# Designing an antibody against a DinB family protein

The target is a DinB family protein from an unclassified Clostridium.

Target sequence: MNDKSDLNLIQSIKSTLDFQFKICMQILEMHLDKLEDEEYLWKPTSKGLHIVNKNNKWSVDWPETEEYTIGPPNIAWITWHIRFWWSMVLNNSFGAGTLTREDVKGLGSSKDTIENIKYLSDKWIEKINSLSDDDLISSKLTKWPFEDRPFHELVAWLNLELMKNASEIGYCRFLYGVKDKINYI

Starting antibody Fv: VH: QVQLQESGPGLVKPSETLSLTCTVSGGSISSSRYAWGWIRQPPGKGLEWIGSILVGISTSYNPSLKSRVTISVDTSKNQFSLKMNSMTAADTAVYYCARSRRVSLQGFGDIRRIYWAYWGQGTLVTVSS VL: QSALTQPPSVSGAPGQRVAISCTGSSAIISRDNNVHWYQQLPRTAPKLLIYGNSKRHSGVPDRFSGSQSGTSASLVITGLQPEDEADYFCQSYDRIRRGRVFGTGTKVTVL

This is the structural model for those sequences.
């Protein structure tokens, strides 16, 4: 069952996922560099996915559809979304699976968000590094959002979500940089 | 507007295999944004989910039926099918095909919230010796 | 048996309020594990009524409402009308068994 060629393939998959994650994290960290609260909370449009403070409680918008009329997310929401999926995969695949969306709190501070992202990424790396070959190729750890795929495909998907969200943050920062000029077109 | 129509035999002998087809019109079954499912209802009783497919992404089956159920897709005919082996009298039911509302994978990807927005009319399958 | 339990029947006079409960474990009903509701008129296919605990499907009158608290969900019909006489089913996802589960069903009788 576990001949030399199968072992080399599984190790190559693991190495590729680790490389992909590291590149995604470098890009994310680049886009979070010198991110202040004003920019972090800035809304590219009035209609979009945001976090908002109501009575000292940060609530997070939740889209019901995939229509483009939802509008774009702001950086605060995008970083919450990164924290959400890391938290859900960690809790469902390696924990009790009882964590709810509302348990992943919106954070009003860029610094608090960056600290939480570092904490979650360290936890994720720790779990990935502890996986056996069987853990990666079977579906037994695949709990959400997929149901029947090998766990290495869930890991790959989470890296894709990370890169997607990192790119969205970068785009928001470019928009913020020219926000005073948007209305002249 | 999507429409679903079940077809297949109304009578099956015990121990034989049931084969049902759902024909889809007004929409494509190759979309990865919808789940396509089979649900049954014994006469005078409640609803039981048999299984569903999110084409290209996942297939799932009711654990109590999994050993004898297969769902398949024929994209060229815009159809999906149910095959159920080893039929018994307890399998006598109205069989429905259904489609979910759009499944969102962007942002939240919550496939645990699949619910059946469009249903076929149902077809009665009787298992009788 | 079914992991989602409903009362077998409820009844009310026209204009009254009826409520249908749907109960299960925390693996089946929780804040992130939404409950959906179906109406089945006699000899017809089920119809989606409520999705995502409380959202009404298109064309459903506002006298139908849904809610969820703890490990229980509820469908409420206010201003009960004769055409509301039907079977009602809840549905959720069982996180442990990894499958979709319908409730045991409730017959609503309009007196």
């Amino acid at each position: 069952m576990n001949d030399k060629s199968d072992l080399n393939l599984i190790q190559s998959i693991k190495s590729t996922l680790d490389f992909q994650f590291k590149i995604c994290m470098q890009i994310l960290e680049m886009h979070l560099d010198k991110l202040e609260d004003e920019e972090y909370l800035w809304k590219p449009t009035s209609k979009g996915l945001h976090i908002v403070n109501k009575n000292n409680k940060w609530s997070v918008d939740w889209p019901e559809t995939e229509e483009y009329t939802i509008g774009p997310p702001n950086i605060a929401w995008i970083t919450w979304h990164i924290r959400f999926w890391w938290s859900m995969v960690l809790n469902n695949s390696f924990g009790a699976g009882t964590l709810t969306r509302e348990d992943v709190k919106g954070l009003g501070s860029s610094k608090d968000t960056i600290e939480n992202i570092k904490y979650l990424s360290d936890k994720w790396i720790e779990k990935i590094n502890s996986l056996s070959d069987d853990d990666l190729i079977s579906s037994k750890l695949t709990k959400w959002p997929f149901e029947d795929r090998p766990f290495h495909e869930l890991v790959a998907w989470l890296n894709l979500e990370l890169m997607k969200n990192a790119s969205e943050i970068g785009y928001c920062r470019f928009l913020y940089g020219v926000k005073d000029k948007i209305n002249y077109i | 507007q999507v429409q679903l129509q079940e077809s297949g035999p109304g009578l099956v002998k015990p121990s034989e295999t049931l084969s049902l087809t759902c024909t889809v019109s007004g929409g494509s079954i190759s979309s990865s944004r919808y789940a396509w499912g089979w649900i049954r209802q014994p006469p005078g009783k409640g609803l039981e989910w048999i299984g569903s497919i999110l084409v290209g992404i996942s297939t799932s089956y009711n654990p109590s039926l999994k050993s004898r159920v297969t769902i398949s897709v024929d994209t060229s005919k815009n159809q999906f099918s149910l095959k159920m082996n080893s039929m018994t009298a307890a399998d006598t039911a109205v069989y429905y095909c259904a489609r979910s509302r759009r499944v969102s994978l962007q942002g939240f990807g919550d496939i645990r919230r699949i619910y059946w927005a469009y249903w076929g009319q149902g077809t009665l399958v009787t298992v009788s010796s | 048996q079914s992991a989602l339990t409903q009362p077998p029947s409820v009844s009310g006079a026209p204009g009254q309020r009826v409520a249908i409960s749907c109960t299960g474990s925390s693996a089946i009903i929780s804040r992130d594990n939404n409950v959906h509701w179906y109406q089945q008129l006699p000899r017809t296919a089920p119809k989606l009524l409520i999705y995502g605990n409380s959202k009404r499907h298109s064309g459903v009158p506002d006298r139908f409402s849904g809610s969820q608290s703890g490990t229980s969900a509820s469908l409420v019909i206010t201003g009960l009308q004769p055409e509301d006489e039907a079977d009602y089913f809840c549905q959720s996802y069982d996180r442990i068994r990894r499958g979709r589960v319908f409730g045991t069903g409730t017959k609503v009788t309009v007196l």

All structures and binding effects here are computed predictions that have not been tested experimentally.

## CDR-H3 and CDR-H2

What does H:G107W do in CDR-H3 of the starting design? (H: and L: mark the antibody's heavy and light chains, each numbered sequentially; unprefixed residues are the target's.)

Predicted affinity rises. Glycine offers only backbone hydrogen bonds, to H81 and W85. Tryptophan keeps these, adds one to E66, and nestles against L49, P63, E66, I70, W77 and H81. Its large ring probably fills a mostly hydrophobic space that glycine leaves empty. This becomes the working design.

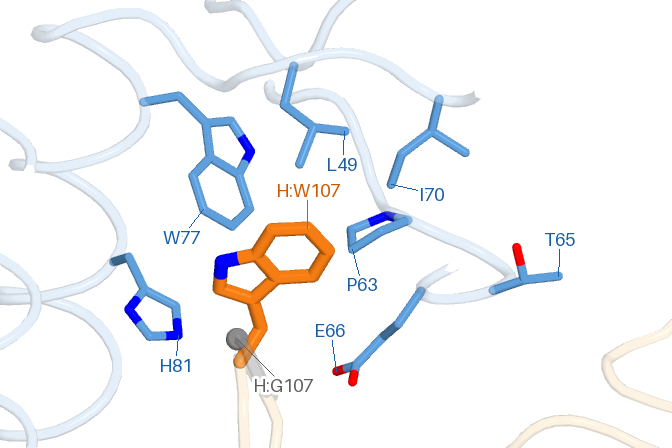
H:G107W is shown near L49, P63, I70, W77 and H81, with the old side chain gray, the new one orange and target residues blue. The close-ups each come from a single predicted structure, whose polar contacts are dashed; the text goes by what most predictions agree on, which may be fewer bonds.

How does the trial of H:T59N, in CDR-H2, turn out?

Predicted affinity holds about level. Threonine's backbone hydrogen bond to D148 gives way to glancing contact with E147 and D148, while neighboring H:S60 gains a hydrogen bond to E147. The exchanges may cancel, and the mutation is not kept.

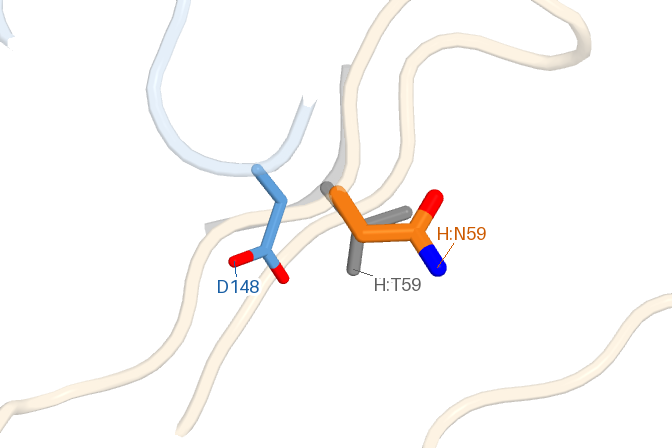
H:T59N is shown beside D148.

What follows from combining H:Q106Y, H:F108P and H:R112N in CDR-H3?

The combination raises predicted affinity. Tyrosine retains glutamine's backbone hydrogen bond to K164, trades contact with E66 for contact with that lysine, and hydrogen-bonds to E168. H:F108 lay against W62, P63, W77, W80, H81 and F84; proline instead meets H81, W85, W144, W157 and E161, and may stiffen the loop. H:N112 only grazes W144, where arginine rested. No mutation can take sole credit, and all three enter the working design.

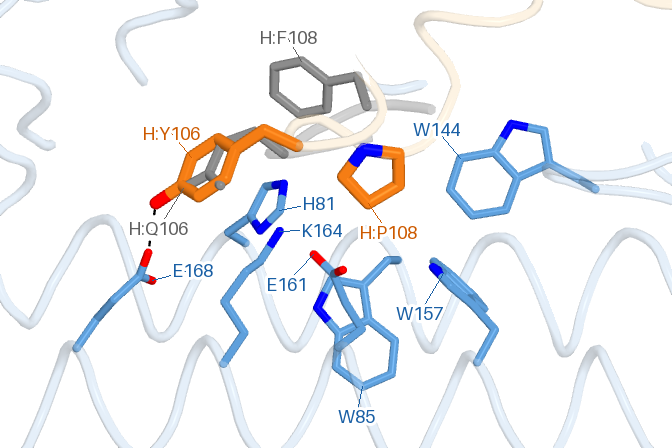
H:F108P and H:Q106Y are shown with H81, W85, W144, W157, E161, K164 and E168.

## H:Y106 and its surroundings

What happens with H:Y106H and H:R113K in CDR-H3, plus L:R98E in CDR-L3?

Predicted affinity falls sharply, and the antibody has no reliable modeled placement. In the working design, H:Y106 engages K164 and E168, H:R113 touches W62, and L:R98 hydrogen-bonds to N92 and the K143 backbone. Shortening the ring or reversing the light-chain charge could disrupt these contacts, but the cause cannot be assigned. The set is dropped.

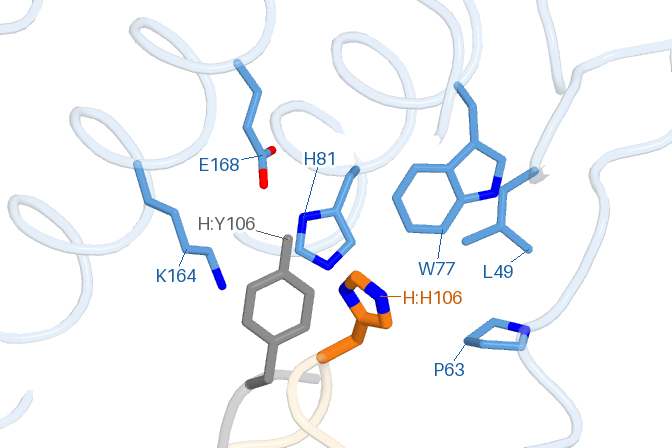
H:Y106H is shown with nearby target residues, including K164 and E168.

How does H:Y106I fare alone?

It brings a large fall in predicted affinity. Isoleucine preserves the backbone bond to K164 but leans toward E66, giving up tyrosine's packing against K164 and its bond to E168. H:P108 also loses E161. Hydrophobic bulk alone seems insufficient, so tyrosine stays.

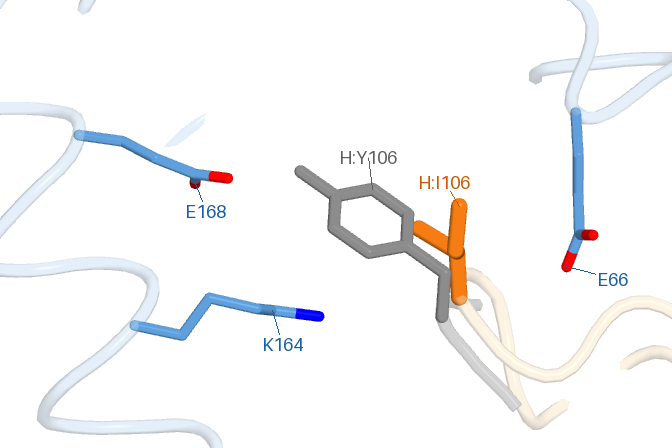
H:Y106I is shown with E66, K164 and E168.

And what of H:Y106S, a small side chain with a hydroxyl?

Predicted affinity falls steeply. Serine hydrogen-bonds to K164 and, through its backbone, to H81, but makes no bond to E168. H:P108 loses W85, W144 and W157. The hydroxyl apparently needs the reach and surface of a ring, and serine is set aside.

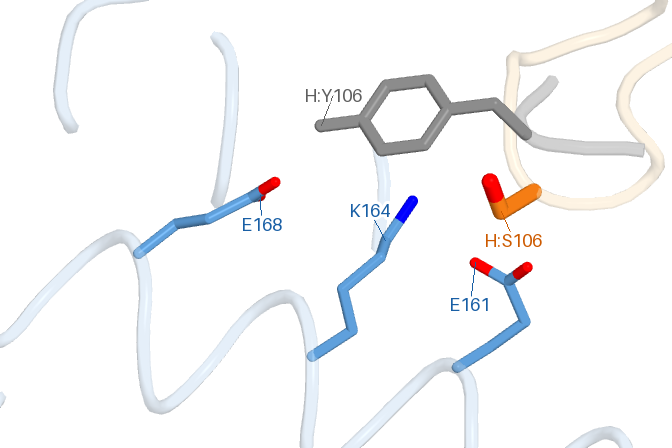
H:Y106S is shown with E161, K164 and E168.

What comes of H:Y106L with H:G109N in CDR-H3 and L:Y93N in CDR-L3?

This trial shows a large fall in predicted affinity. Leucine rests against E66, abandoning K164 and E168. H:N109 contacts W62 and F84, whereas glycine brushed W144 and P145, and L:N93 loses tyrosine's hydrogen bond to E147. The earlier single mutations make the loss of H:Y106 a plausible cause, though the others may contribute. None is kept.

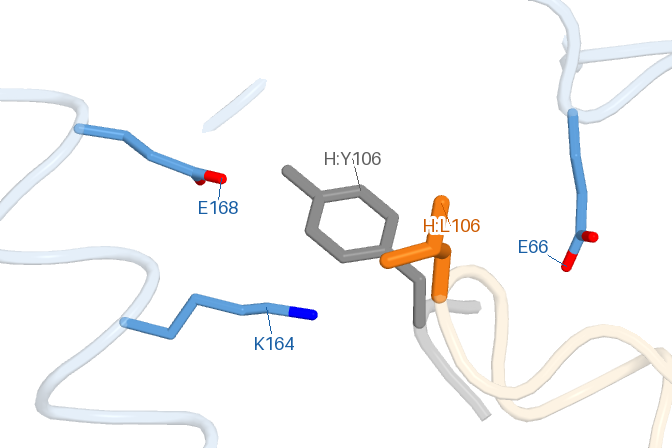
H:Y106L is shown with E66, K164 and E168.

## The middle of CDR-H3

What is the effect of H:W107L?

Predicted affinity falls a long way. Leucine touches W62 in place of tryptophan's L49, P63 and W77. Its neighbors suffer too: H:Y106 loses its backbone bond to K164, and H:P108 loses H81 and W157. A broad ring probably both fills this space and positions the loop. Tryptophan remains.

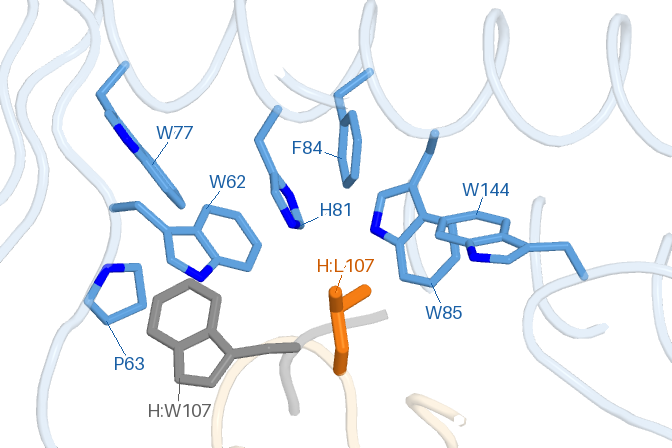
H:W107L is shown among target residues including W62, P63, W77 and H81.

How do H:W107F and H:G109S perform alongside L:D32N in CDR-L1?

Predicted affinity is essentially unchanged, although the antibody shifts position. Phenylalanine retains L49, P63 and W77 and adds E66 and I70. H:S109 makes a backbone hydrogen bond to W144, which glycine only brushed. L:N32 exchanges aspartate's contacts with R101, including a salt bridge, for contacts along G97 to T100. Another aromatic ring thus seems tolerable at H:107, at least in this company. The working design stands.

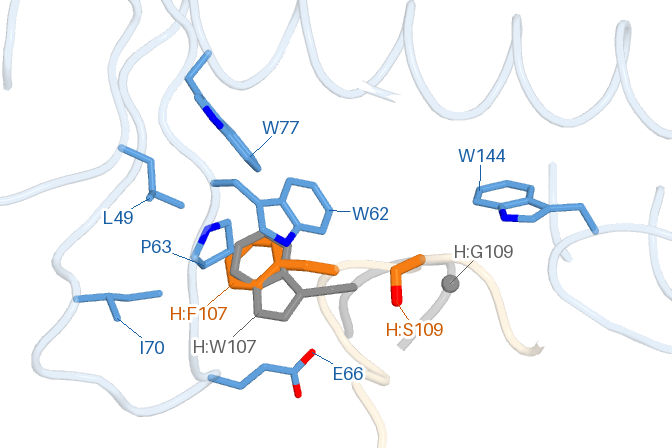
H:W107F and H:G109S are shown with L49, W62, P63, E66, I70, W77 and W144.

Where do H:D110Y and H:I111E lead when joined by L:R95P in CDR-L3?

They lead to a fall in predicted affinity. H:Y110 removes a negative charge near E66 and hydrogen-bonds to the P145 backbone, while H:E111, like isoleucine, only skims P145. L:P95 loses arginine's faint contact with T98 to T100. The antibody shifts, and L:R31 and L:D32 lose their backbone-mediated bonds to R101, which may outweigh the gains. These mutations are discarded.

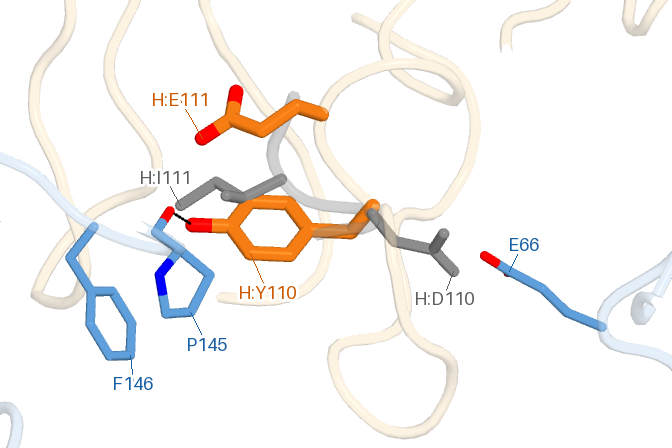
H:D110Y and H:I111E are shown with E66, P145 and F146.

## CDR-H2 and H:Y106

What results when H:I57Q and H:S60N in CDR-H2 accompany H:Y106S?

Predicted affinity falls drastically, and no trustworthy bound arrangement emerges. The mutations replace an isoleucine lying against F146, a serine grazing E147, and the tyrosine engaging K164 and E168. H:Y106S was already costly alone, so the CDR-H2 mutations cannot be judged separately. Nothing is carried forward.

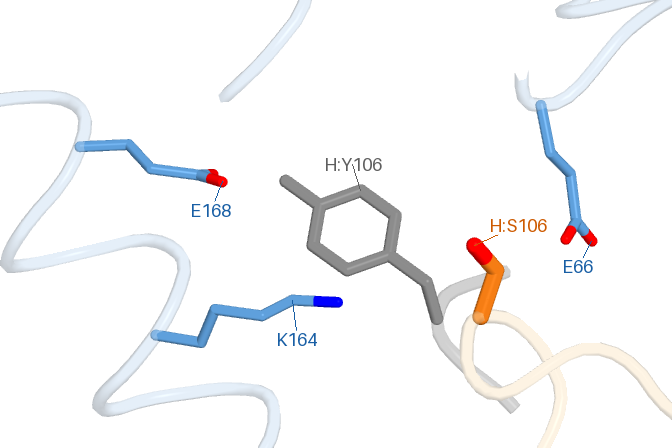
H:Y106S is shown with E66, K164 and E168.

How does H:Y106N compare with the working design?

Predicted affinity falls, though less than with isoleucine or serine. Asparagine keeps the backbone bond to K164 but loses the packing against it and the bond to E168. New interactions elsewhere, including a salt bridge from H:R102 to E66, may soften the loss. Tyrosine is retained.

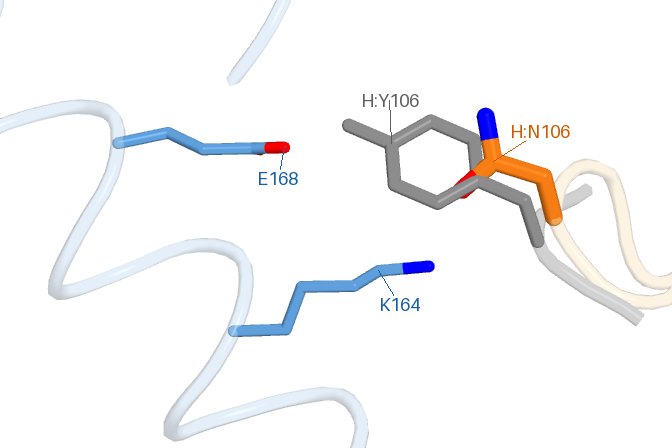
H:Y106N is shown with K164 and E168.

## The CDR-H3 flank and CDR-L1

What do H:D110N, H:I111L and H:R113N do together in CDR-H3?

Predicted affinity rises. H:D110 sat near negative E66, and H:R113 near positive R101; neutral asparagines plausibly relieve both repulsions. H:L111 settles against F146, a suitable hydrophobic partner, whereas isoleucine only skimmed P145. The gain comes despite losing the H:R113 contact with W62 and the L:D32 salt bridge to R101. The individual contributions are unresolved, and all three join the working design.

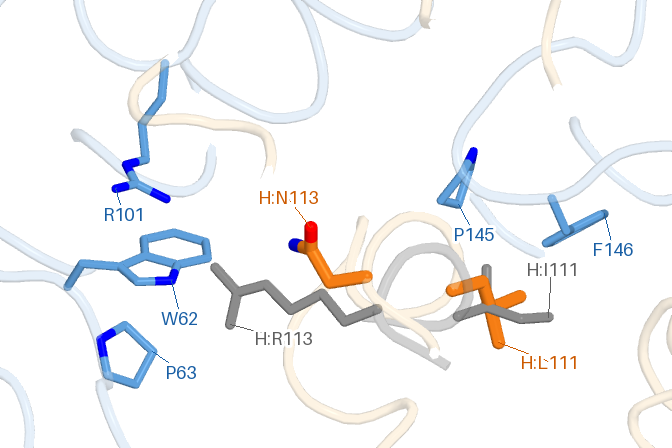
H:I111L and H:R113N are shown with W62, P63, R101, P145 and F146.

What changes with H:R33M in CDR-H1 and with L:R31L and L:N34S in CDR-L1?

Predicted affinity stays about the same. Neither H:33 nor L:34 contacts the target consistently, before or after. L:L31 loses arginine's salt bridge to E102 but keeps the backbone bond to R101 and lies against both residues, which may compensate. The mutations are not adopted.

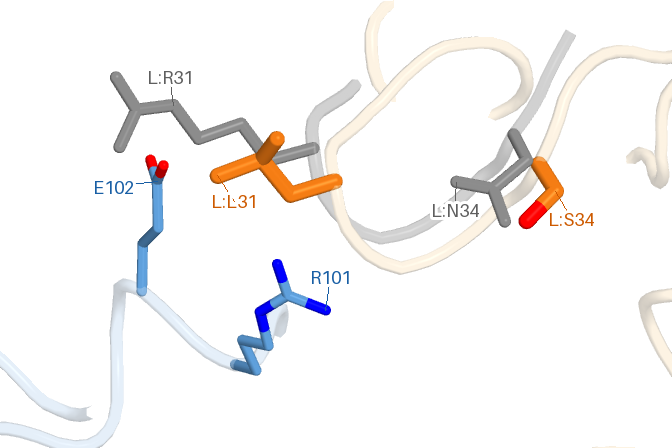
L:R31L and L:N34S are shown with R101 and E102.

## What this target wants from a binder

The best design carries H:Q106Y, H:G107W, H:F108P, H:D110N, H:I111L, H:R112N and H:R113N. Its predicted affinity is far above that of the start, with moderate confidence in the modeled interface.

Final sequence: VH: QVQLQESGPGLVKPSETLSLTCTVSGGSISSSRYAWGWIRQPPGKGLEWIGSILVGISTSYNPSLKSRVTISVDTSKNQFSLKMNSMTAADTAVYYCARSRRVSLYWPGNLNNIYWAYWGQGTLVTVSS VL: QSALTQPPSVSGAPGQRVAISCTGSSAIISRDNNVHWYQQLPRTAPKLLIYGNSKRHSGVPDRFSGSQSGTSASLVITGLQPEDEADYFCQSYDRIRRGRVFGTGTKVTVL

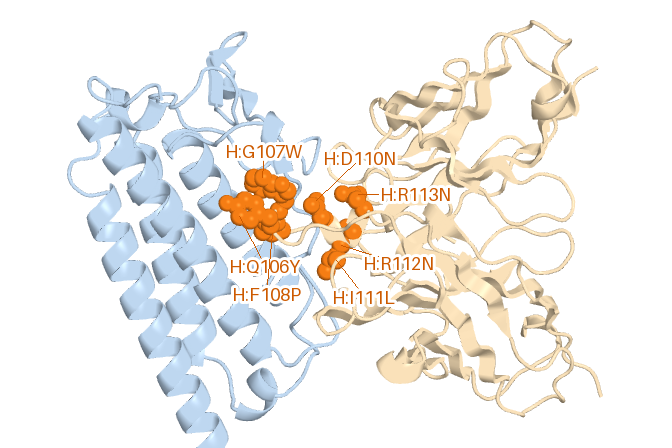
The final complex is shown with the target pale blue, the antibody pale orange, and side chains that differ from the start as orange spheres.

The predictions favor an interface centered on CDR-H3. H:106 prefers tyrosine, which lies along K164 and reaches E168. H:107 wants a large aromatic ring against L49, P63 and W77, with tryptophan best supported. Proline at H:108 meets H81, W144, W157 and E161, leucine at H:111 meets F146, and neutral residues appear to suit H:110 and H:113, though these choices were tested only in combinations.

Supporting contacts come from H:I57 at R149, H:S60 at E147, H:S104 at E66, L:R31 and L:D32 around R101, and L:R98 at N92 and K143. The predictions argue against aliphatic or small polar residues at H:106 and against glycine or leucine at H:107. More tentatively, they discourage placing like charges beside E66 or R101.